Mutating a nanobody against a nucleotidyltransferase domain-containing protein

The target is a nucleotidyltransferase domain-containing protein from a Chloroflexaceae bacterium: MMVQVQYNFEYILAQNKALRPPLQEQRRARRARYDEARQLARDGAALLKAQFGIERVLLVGSLLHFEQFRLNSNINLAVWGLNSRDYVRAAHALQRFGSDILFDLGMMEQADPYLQMALEIEGLEL

The starting nanobody, numbered sequentially along its chain: QVQLVESGGGLVQAGGSLRLSCAASRSDLEIALWGWYRQAPGKQRELVADIFSSGRTFYADSVKGRFTIARDNAKNTAYLQMNSLKPEDTAVYYCNAVPVDSPSGPLWGQGTQVTVSS

Predicted complex (target, then binder):
């Protein structure tokens, strides 16, 4: 199954409809949240490696590139070596950062080989 | 080879304080996460505190308000200030580090004994 970050059409419309602030201000808000999300992704990867024995963590989805990132974007992490019985515990551990930016955690072993290849080509090793 | 060297353990009376230090043997290694763990005889190793490169911290409930974790990136060193020590804090304390670029997983120290007498 492909790990996807989907751009919700309704989200895009709501952003355009709710406010049309100066372009510079909109860009600053997205940049600030993007930088926060990228730091959280690094922290989350380190936590997974330290507490779950994970050696590889891949950042995927819209957080890879600022121009794709939106205010409601999630942090999508794909991992190798996470036992499925530990999945819920790992996902809960990531929540302790207390941010309103959500993590989506995917296990690479559950993806078919074509999806794995696509994610490895597109993703960023953390 | 990168090694973590713990220091600062020892014997202390209940109510006392100790400061543990953990230094990486290489100063050019960027650490994403420092952690302190402890293991008492017959028990599983447990996380005591960790600190991320972002400055975010976590503390086990049993040590909140008594222990403080800190890091000094210039010295590639982590510290655990342990105040109001109790006999149940007696354990071997291990430092742990996750380098930013390491595919081999976390580094572990050899451990330092902390003994709190009543």
């Amino acid at each position: 199954m492909m790990v996807q970050v989907q751009y919700n059409f309704e989200y895009i419309l709501a952003q355009n409809k709710a406010l049309r602030p100066p372009l510079q201000e909109q860009r600053r808000a997205r940049r600030a949240r993007y930088d926060e999300a990228r730091q959280l992704a690094r922290d989350g990867a380190a936590l997974l490696k330290a507490q779950f024995g994970i050696e590889r963590v891949l950042l995927v989805g819209s957080l890879l590139h600022f121009e794709q990132f939106r205010l409601n974007s999630n942090i999508n992490l794909a991992v190798w070596g996470l036992n499925s019985r530990d999945y819920v515990r790992a996902a809960h551990a990531l929540q302790r950062f207390g941010s309103d930016i959500l993590f989506d955690l995917g296990m690479m072993e559950q993806a078919d080989p074509y999806l794995q290849m696509a994610l490895e080509i597109e993703g960023l090793e953390l | 080879q990168v090694q973590l060297v713990e220091s600062g353990g020892g014997l202390v009376q209940a109510g006392g304080s100790l400061r543990l230090s953990c230094a990486a043997s290489r100063s050019d290694l960027e650490i994403a996460l420092w952690g302190w763990y402890r293991q008492a005889p017959g028990k599983q190793r447990e996380l005591v505190a960790d600190i991320f490169s972002s400055g975010r911290t976590f503390y086990a409930d049993s040590v909140k308000g008594r222990f403080t974790i800190a890091r000094d990136n210039a010295k590639n060193t982590a510290y655990l200030q342990m105040n109001s020590l109790k006999p149940e804090d007696t354990a071997v304390y291990y430092c742990n580090a996750v380098p930013v670029d390491s595919p081999s997983g976390p580094l572990w120290g050899q451990g330092t004994q902390v003994t709190v007498s009543s």

All structures and binding changes here are a computational model's predictions, not measurements.

Q: What happens with alanine in place of both Ser53 and Arg56 in the binder's CDR2?

A: The predicted effect is negative, so the starting design stays the baseline. Arg56 gives up a salt bridge to target Asp43, packing against Leu40 and Phe97, and a hydrogen bond to the Phe97 backbone. Ser53 only grazes the target, and neither alanine keeps a steady contact, but the two effects cannot be separated.

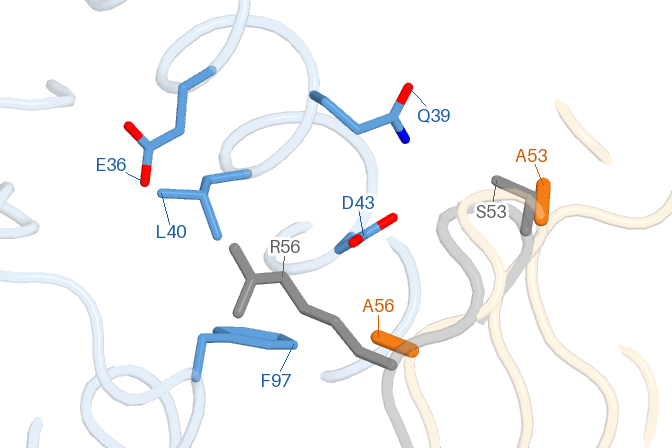
Alanines (orange) in place of binder Ser53 and Arg56 (gray), with target residues including Leu40, Asp43 and Phe97 (blue). Only one of the repeated predictions is pictured each time, with dashes for its possible hydrogen bonds; the description keeps to bonds found in a majority of the models.

Q: How does tryptophan in place of Val98 in CDR3 fare?

A: This candidate is far less likely to bind, by the model. Valine rests against Ala46, Lys49 and Ala50 on a target helix, whereas the mutant cannot be placed reliably. The site may lack room for a double ring.

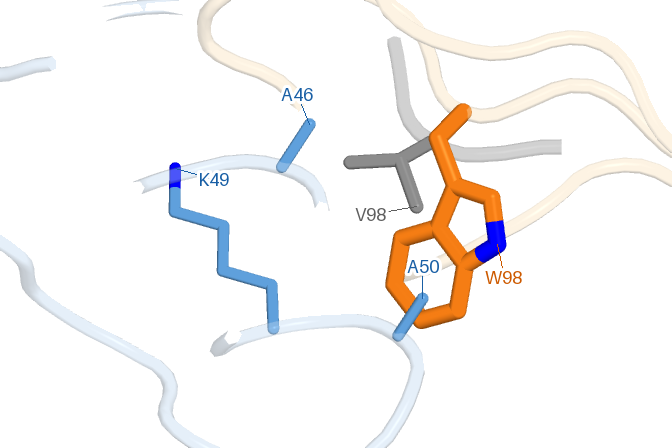
Tryptophan in place of binder Val98, with target Ala46, Lys49 and Ala50.

Q: What about serine in place of Asp50 in CDR2?

A: The predicted effect is strongly negative. Aspartate forms a salt bridge with target Arg96, which a short, neutral serine cannot reproduce, and the model finds no convincing arrangement of the complex.

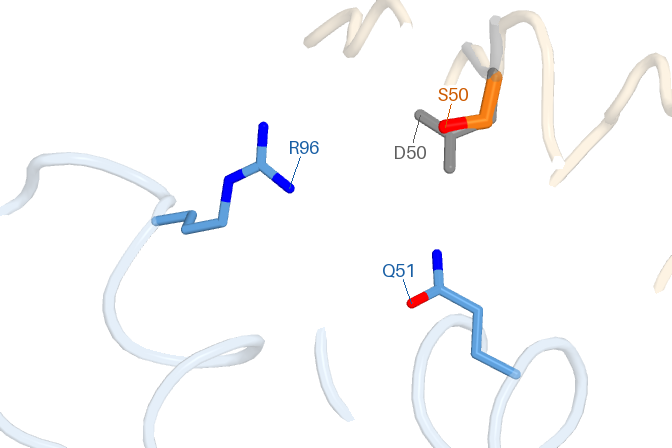
Serine in place of binder Asp50, with target Gln51 and Arg96.

Q: What does phenylalanine in place of binder Val98 do?

A: By the model, binding becomes much less likely. Valine's fit against the target helix gives way to an uncertain pose. Both aromatic replacements fare badly, suggesting that compactness matters here.

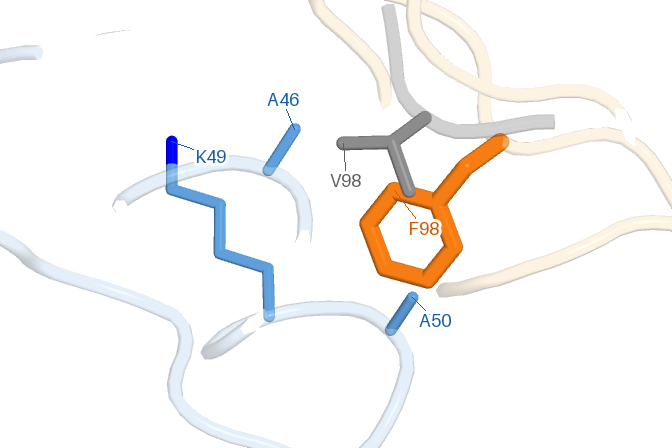
Phenylalanine in place of binder Val98, with target Ala46, Lys49 and Ala50.

Q: What follows from arginine in place of Phe52 in CDR2?

A: A large negative effect is predicted. The ring lies against target Asp43, Leu47 and Phe97, and with arginine no dependable pose emerges. Despite the nearby aspartate, this largely hydrophobic patch probably suits a charged group poorly.

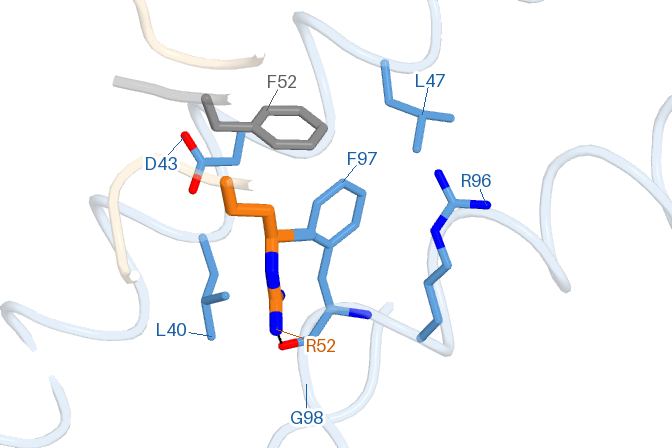
Arginine in place of binder Phe52, with target residues including Asp43, Leu47 and Phe97.

Q: How does tyrosine in place of Leu33 in CDR1 fare?

A: The candidate is more likely to bind, by the model, and becomes the baseline. Leucine contacts only target Ala46, while tyrosine also covers Ala50 and hydrogen-bonds to Gln51. That added reach plausibly outweighs the loss of binder Arg56's hydrogen bond to the target Phe97 backbone.

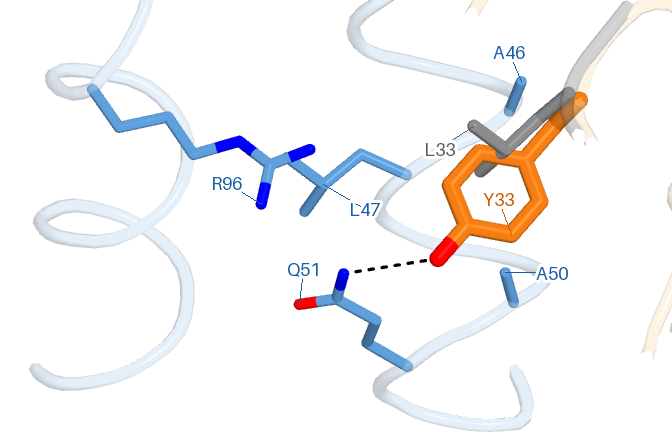
Tyrosine in place of binder Leu33, with target residues including Ala46, Ala50 and Gln51.

Q: What happens with glycine in place of binder Asp50?

A: The predicted effect is strongly negative. In this baseline, aspartate hydrogen-bonds to target Gln51 as well as pairing with Arg96. Glycine has no side chain for either job and, like serine, leaves the pose unresolved.

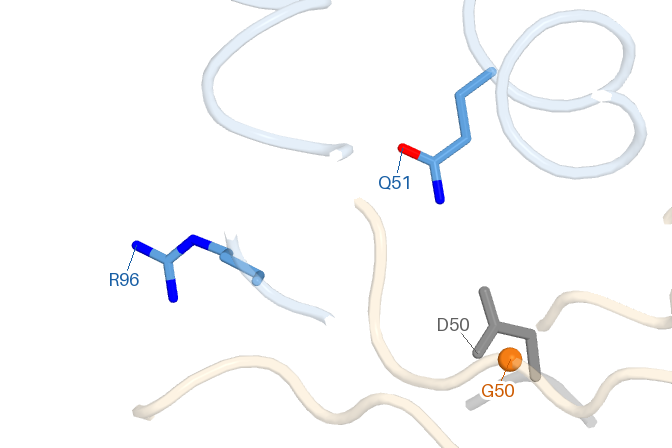
Glycine in place of binder Asp50, with target Gln51 and Arg96.

Q: What about isoleucine in place of Pro99 with alanine in place of Pro106, both in CDR3?

A: The predicted effect is positive, and both mutations carry forward. Position 99 has no steady target contact before or after, and Ala106 only brushes target Lys49 and Ala50, where proline packed against Ala50.

Elsewhere, binder Tyr37 gains a hydrogen bond to the target Ala50 backbone, and the binder Ser104 backbone gains one to target Lys49. Binder Asp50 loses its salt bridge, and binder Arg56 its packing against target Leu40. Removing two rigid prolines may let the loop settle differently, though neither mutation can be credited alone.

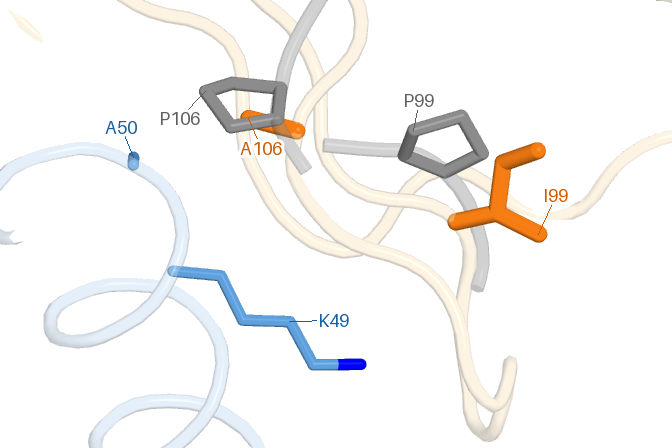
Isoleucine and alanine in place of binder Pro99 and Pro106, with target Lys49 and Ala50.

Q: What does serine in place of Pro103 in CDR3 do?

A: The predicted effect is about neutral, and the baseline keeps proline. Its ring leans on target Glu125, while serine merely skims Glu55 and Glu125, so this packing seems to matter little.

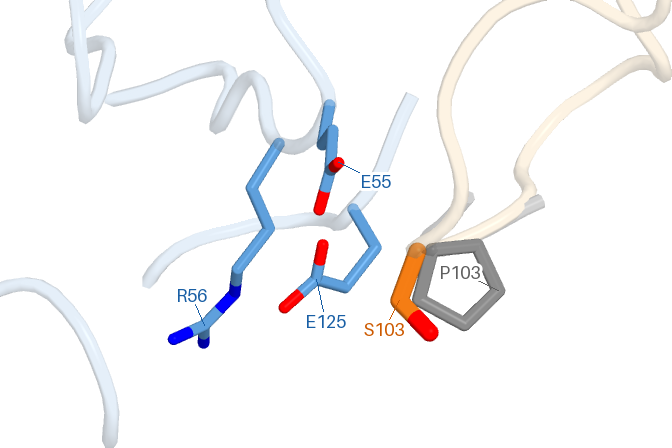
Serine in place of binder Pro103, with target Glu55, Arg56 and Glu125.

Q: What follows from phenylalanine in place of Tyr33 in CDR1 plus tyrosine in place of Asn96 in CDR3?

A: The model rates binding far less likely. The baseline hydrogen-bonds through Tyr33 to target Gln51 and through Asn96 to the target Ala50 backbone, but the candidate has no trustworthy pose. The missing hydroxyl at 33, the added bulk at 96, or both could be responsible.

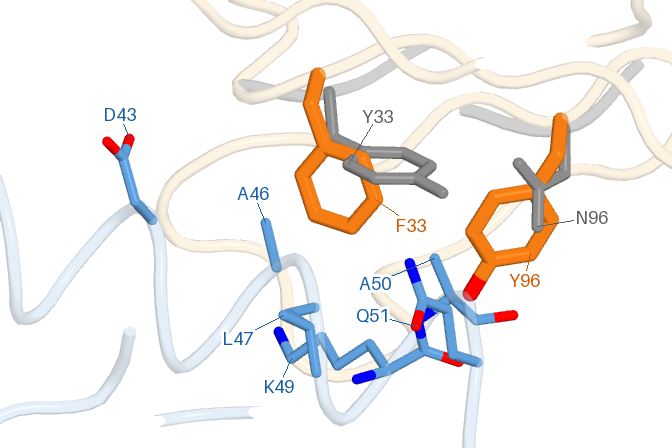
Phenylalanine and tyrosine in place of binder Tyr33 and Asn96, laid onto the baseline's pose, with target residues including Ala46, Ala50 and Gln51.

Q: How does phenylalanine in place of Ile31 in CDR1 fare?

A: The predicted effect is positive, and Phe31 joins the baseline. Neither residue touches the target consistently, so the contacts do not explain the gain.

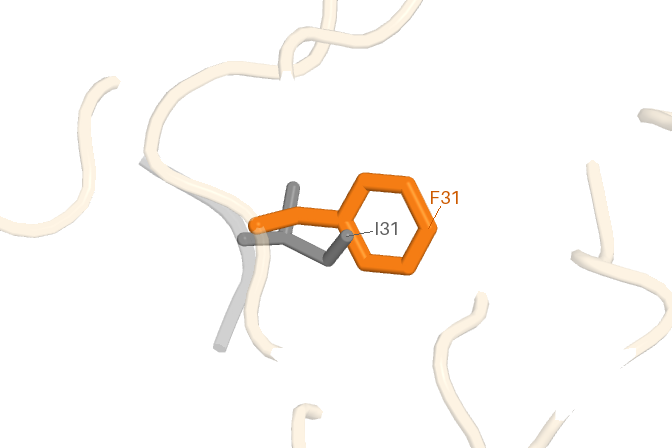
Phenylalanine in place of binder Ile31, with no target residue close enough to draw.

Q: What happens with leucine back in place of binder Tyr33?

A: This candidate is much less likely to bind, by the model. Leucine keeps target Ala46 but loses Ala50 and the Gln51 hydrogen bond. Binder Asp50 and Asn96 also lose their hydrogen bonds, and Val98 its contact with target Ala46. New contacts from binder Phe31, Ser53 and Ile99 do not compensate, suggesting that tyrosine supports a wider network.

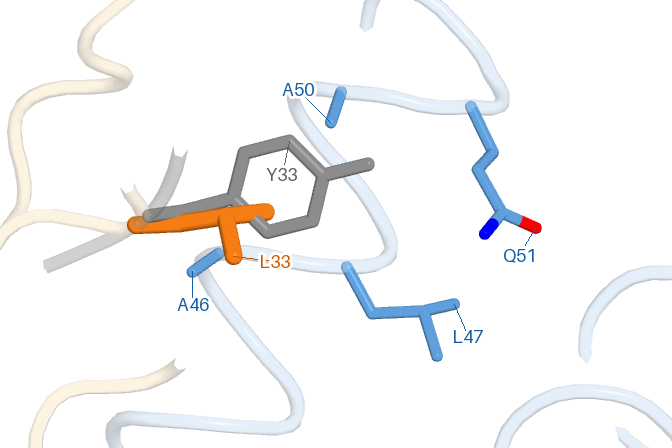
Leucine in place of binder Tyr33, with target Ala46, Leu47, Ala50 and Gln51.

Q: What about threonine in place of Arg56 in the binder's CDR2?

A: Binding is about as likely as before, by the model, and arginine stays. Threonine only grazes target Asp43 and Phe97, where arginine makes a salt bridge and a packing contact, respectively. Those interactions appear dispensable in this baseline.

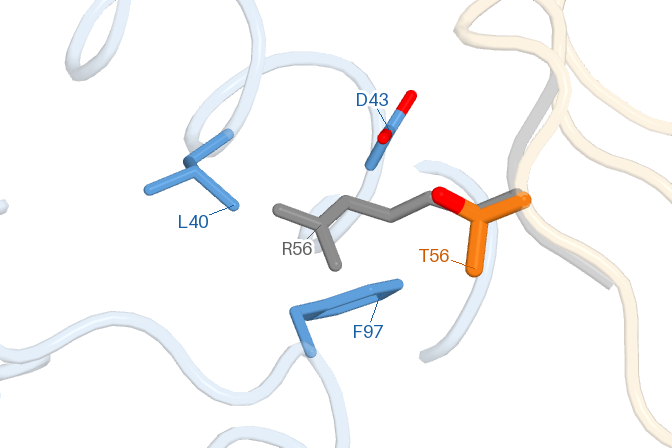
Threonine in place of binder Arg56, with target Leu40, Asp43 and Phe97.

Q: What comes of leucine in place of Phe52 in CDR2 with methionine in place of Asp101 in CDR3?

A: A large negative effect is predicted. Leucine retains target Asp43 and Phe97 but loses Ala46 and Leu47, and methionine trades a salt bridge with target Arg42 for packing against Leu126. Binder Tyr33 picks up target Leu47, but binder Arg56 loses its salt bridge and Ser104 its backbone hydrogen bond with target Glu55. Either mutation may contribute.

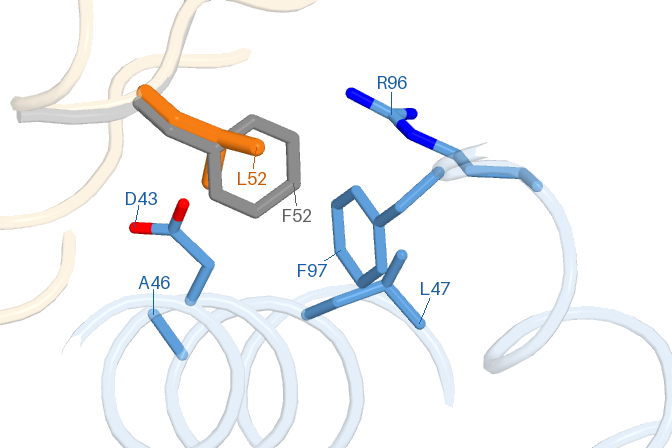
Leucine in place of binder Phe52, with target residues including Asp43, Ala46, Leu47 and Phe97.

Q: How does leucine in place of Phe52 fare alongside tyrosine in place of Phe58, both in CDR2?

A: The predicted effect is negative. Leucine again loses target Ala46 and Leu47, although binder Tyr33 reaches the latter. Tyr58 rests against target Arg96, which Phe58 hardly meets. Leucine is never tested alone, but every candidate altered at 52 is consistent with a preference for the aromatic ring.

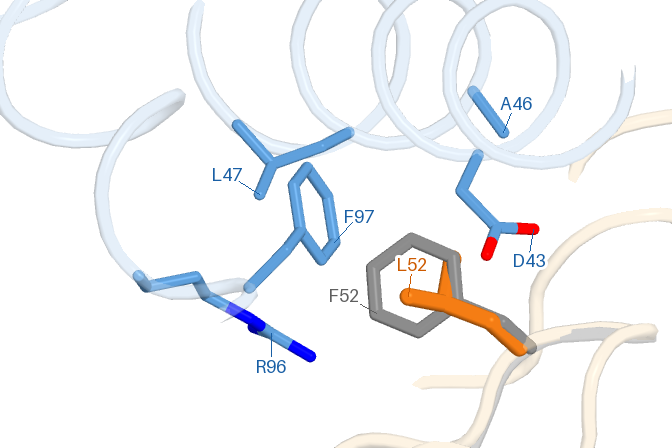
Leucine in place of binder Phe52, with target residues including Leu47, Arg96 and Phe97.

Q: What does phenylalanine in place of binder Asn96 do?

A: By the model, binding is far less likely. A hydrogen bond to the target Ala50 backbone becomes simple packing, while binder Val98 loses contact with that alanine and binder Asp50 loses its bond to target Gln51. A bulky ring probably disturbs a spot suited to a small polar group.

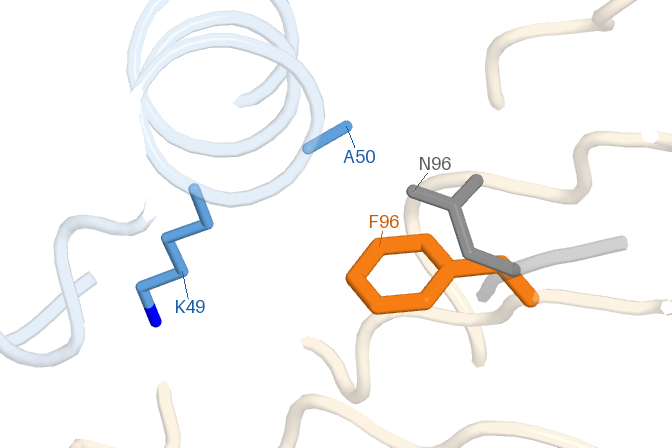
Phenylalanine in place of binder Asn96, with target Lys49 and Ala50.

Q: What happens with threonine in place of Ser102 in CDR3?

A: Essentially no change is predicted, and serine remains. Both residues hydrogen-bond to target Lys49 through their backbone, which may explain the tolerance. Binder Pro103 gains a contact with target Arg56, without evident benefit.

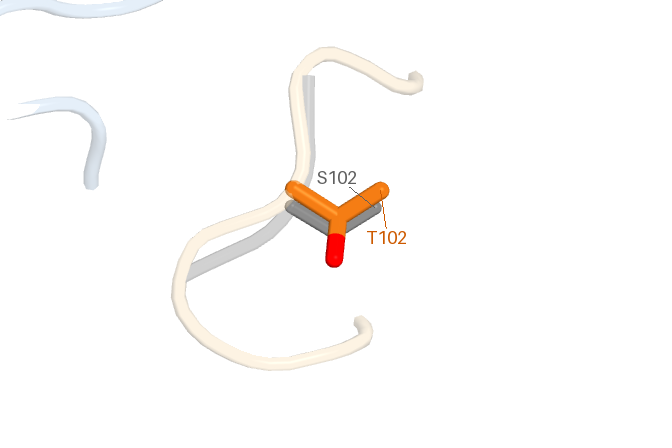
Threonine in place of binder Ser102, with no target residue close enough to draw.

The best design carries Phe31, Tyr33, Ile99 and Ala106. By the model, it has a confident interface and is far more likely to bind than the starting nanobody: QVQLVESGGGLVQAGGSLRLSCAASRSDLEFAYWGWYRQAPGKQRELVADIFSSGRTFYADSVKGRFTIARDNAKNTAYLQMNSLKPEDTAVYYCNAVIVDSPSGALWGQGTQVTVSS

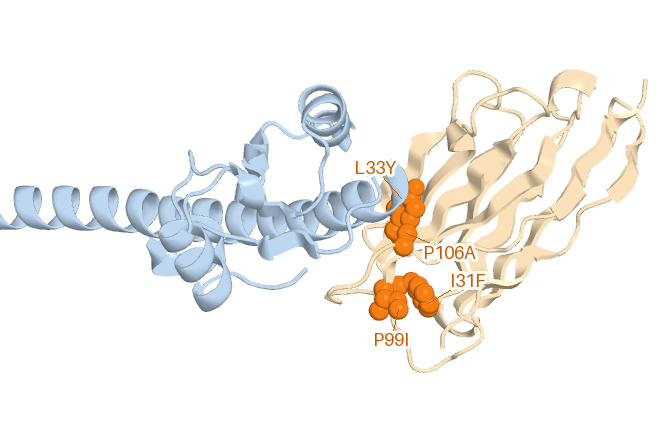
The final complex, with the target pale blue, the binder pale orange and side chains that differ from the start as orange spheres.

The predictions favor a binder that fits closely along the target's helical surface from Gln39 to Gln51. On the binder, that means tyrosine at 33 for both packing and hydrogen bonding, an aromatic ring at 52, compact valine at 98, and polar Asp50 and Asn96 to meet target Gln51 and the Ala50 backbone. Binder Tyr37, Ser54, Asp101 and the CDR3 backbone supply further modelled polar contacts. Phe31 and the Ile99 and Ala106 pair are also favored, despite little direct contact.

The predictions tolerate threonine at binder position 56 or 102 and serine at 103. They argue against aromatic bulk at 96 or 98, arginine at 52, a shorter side chain at 50, and leucine at 33.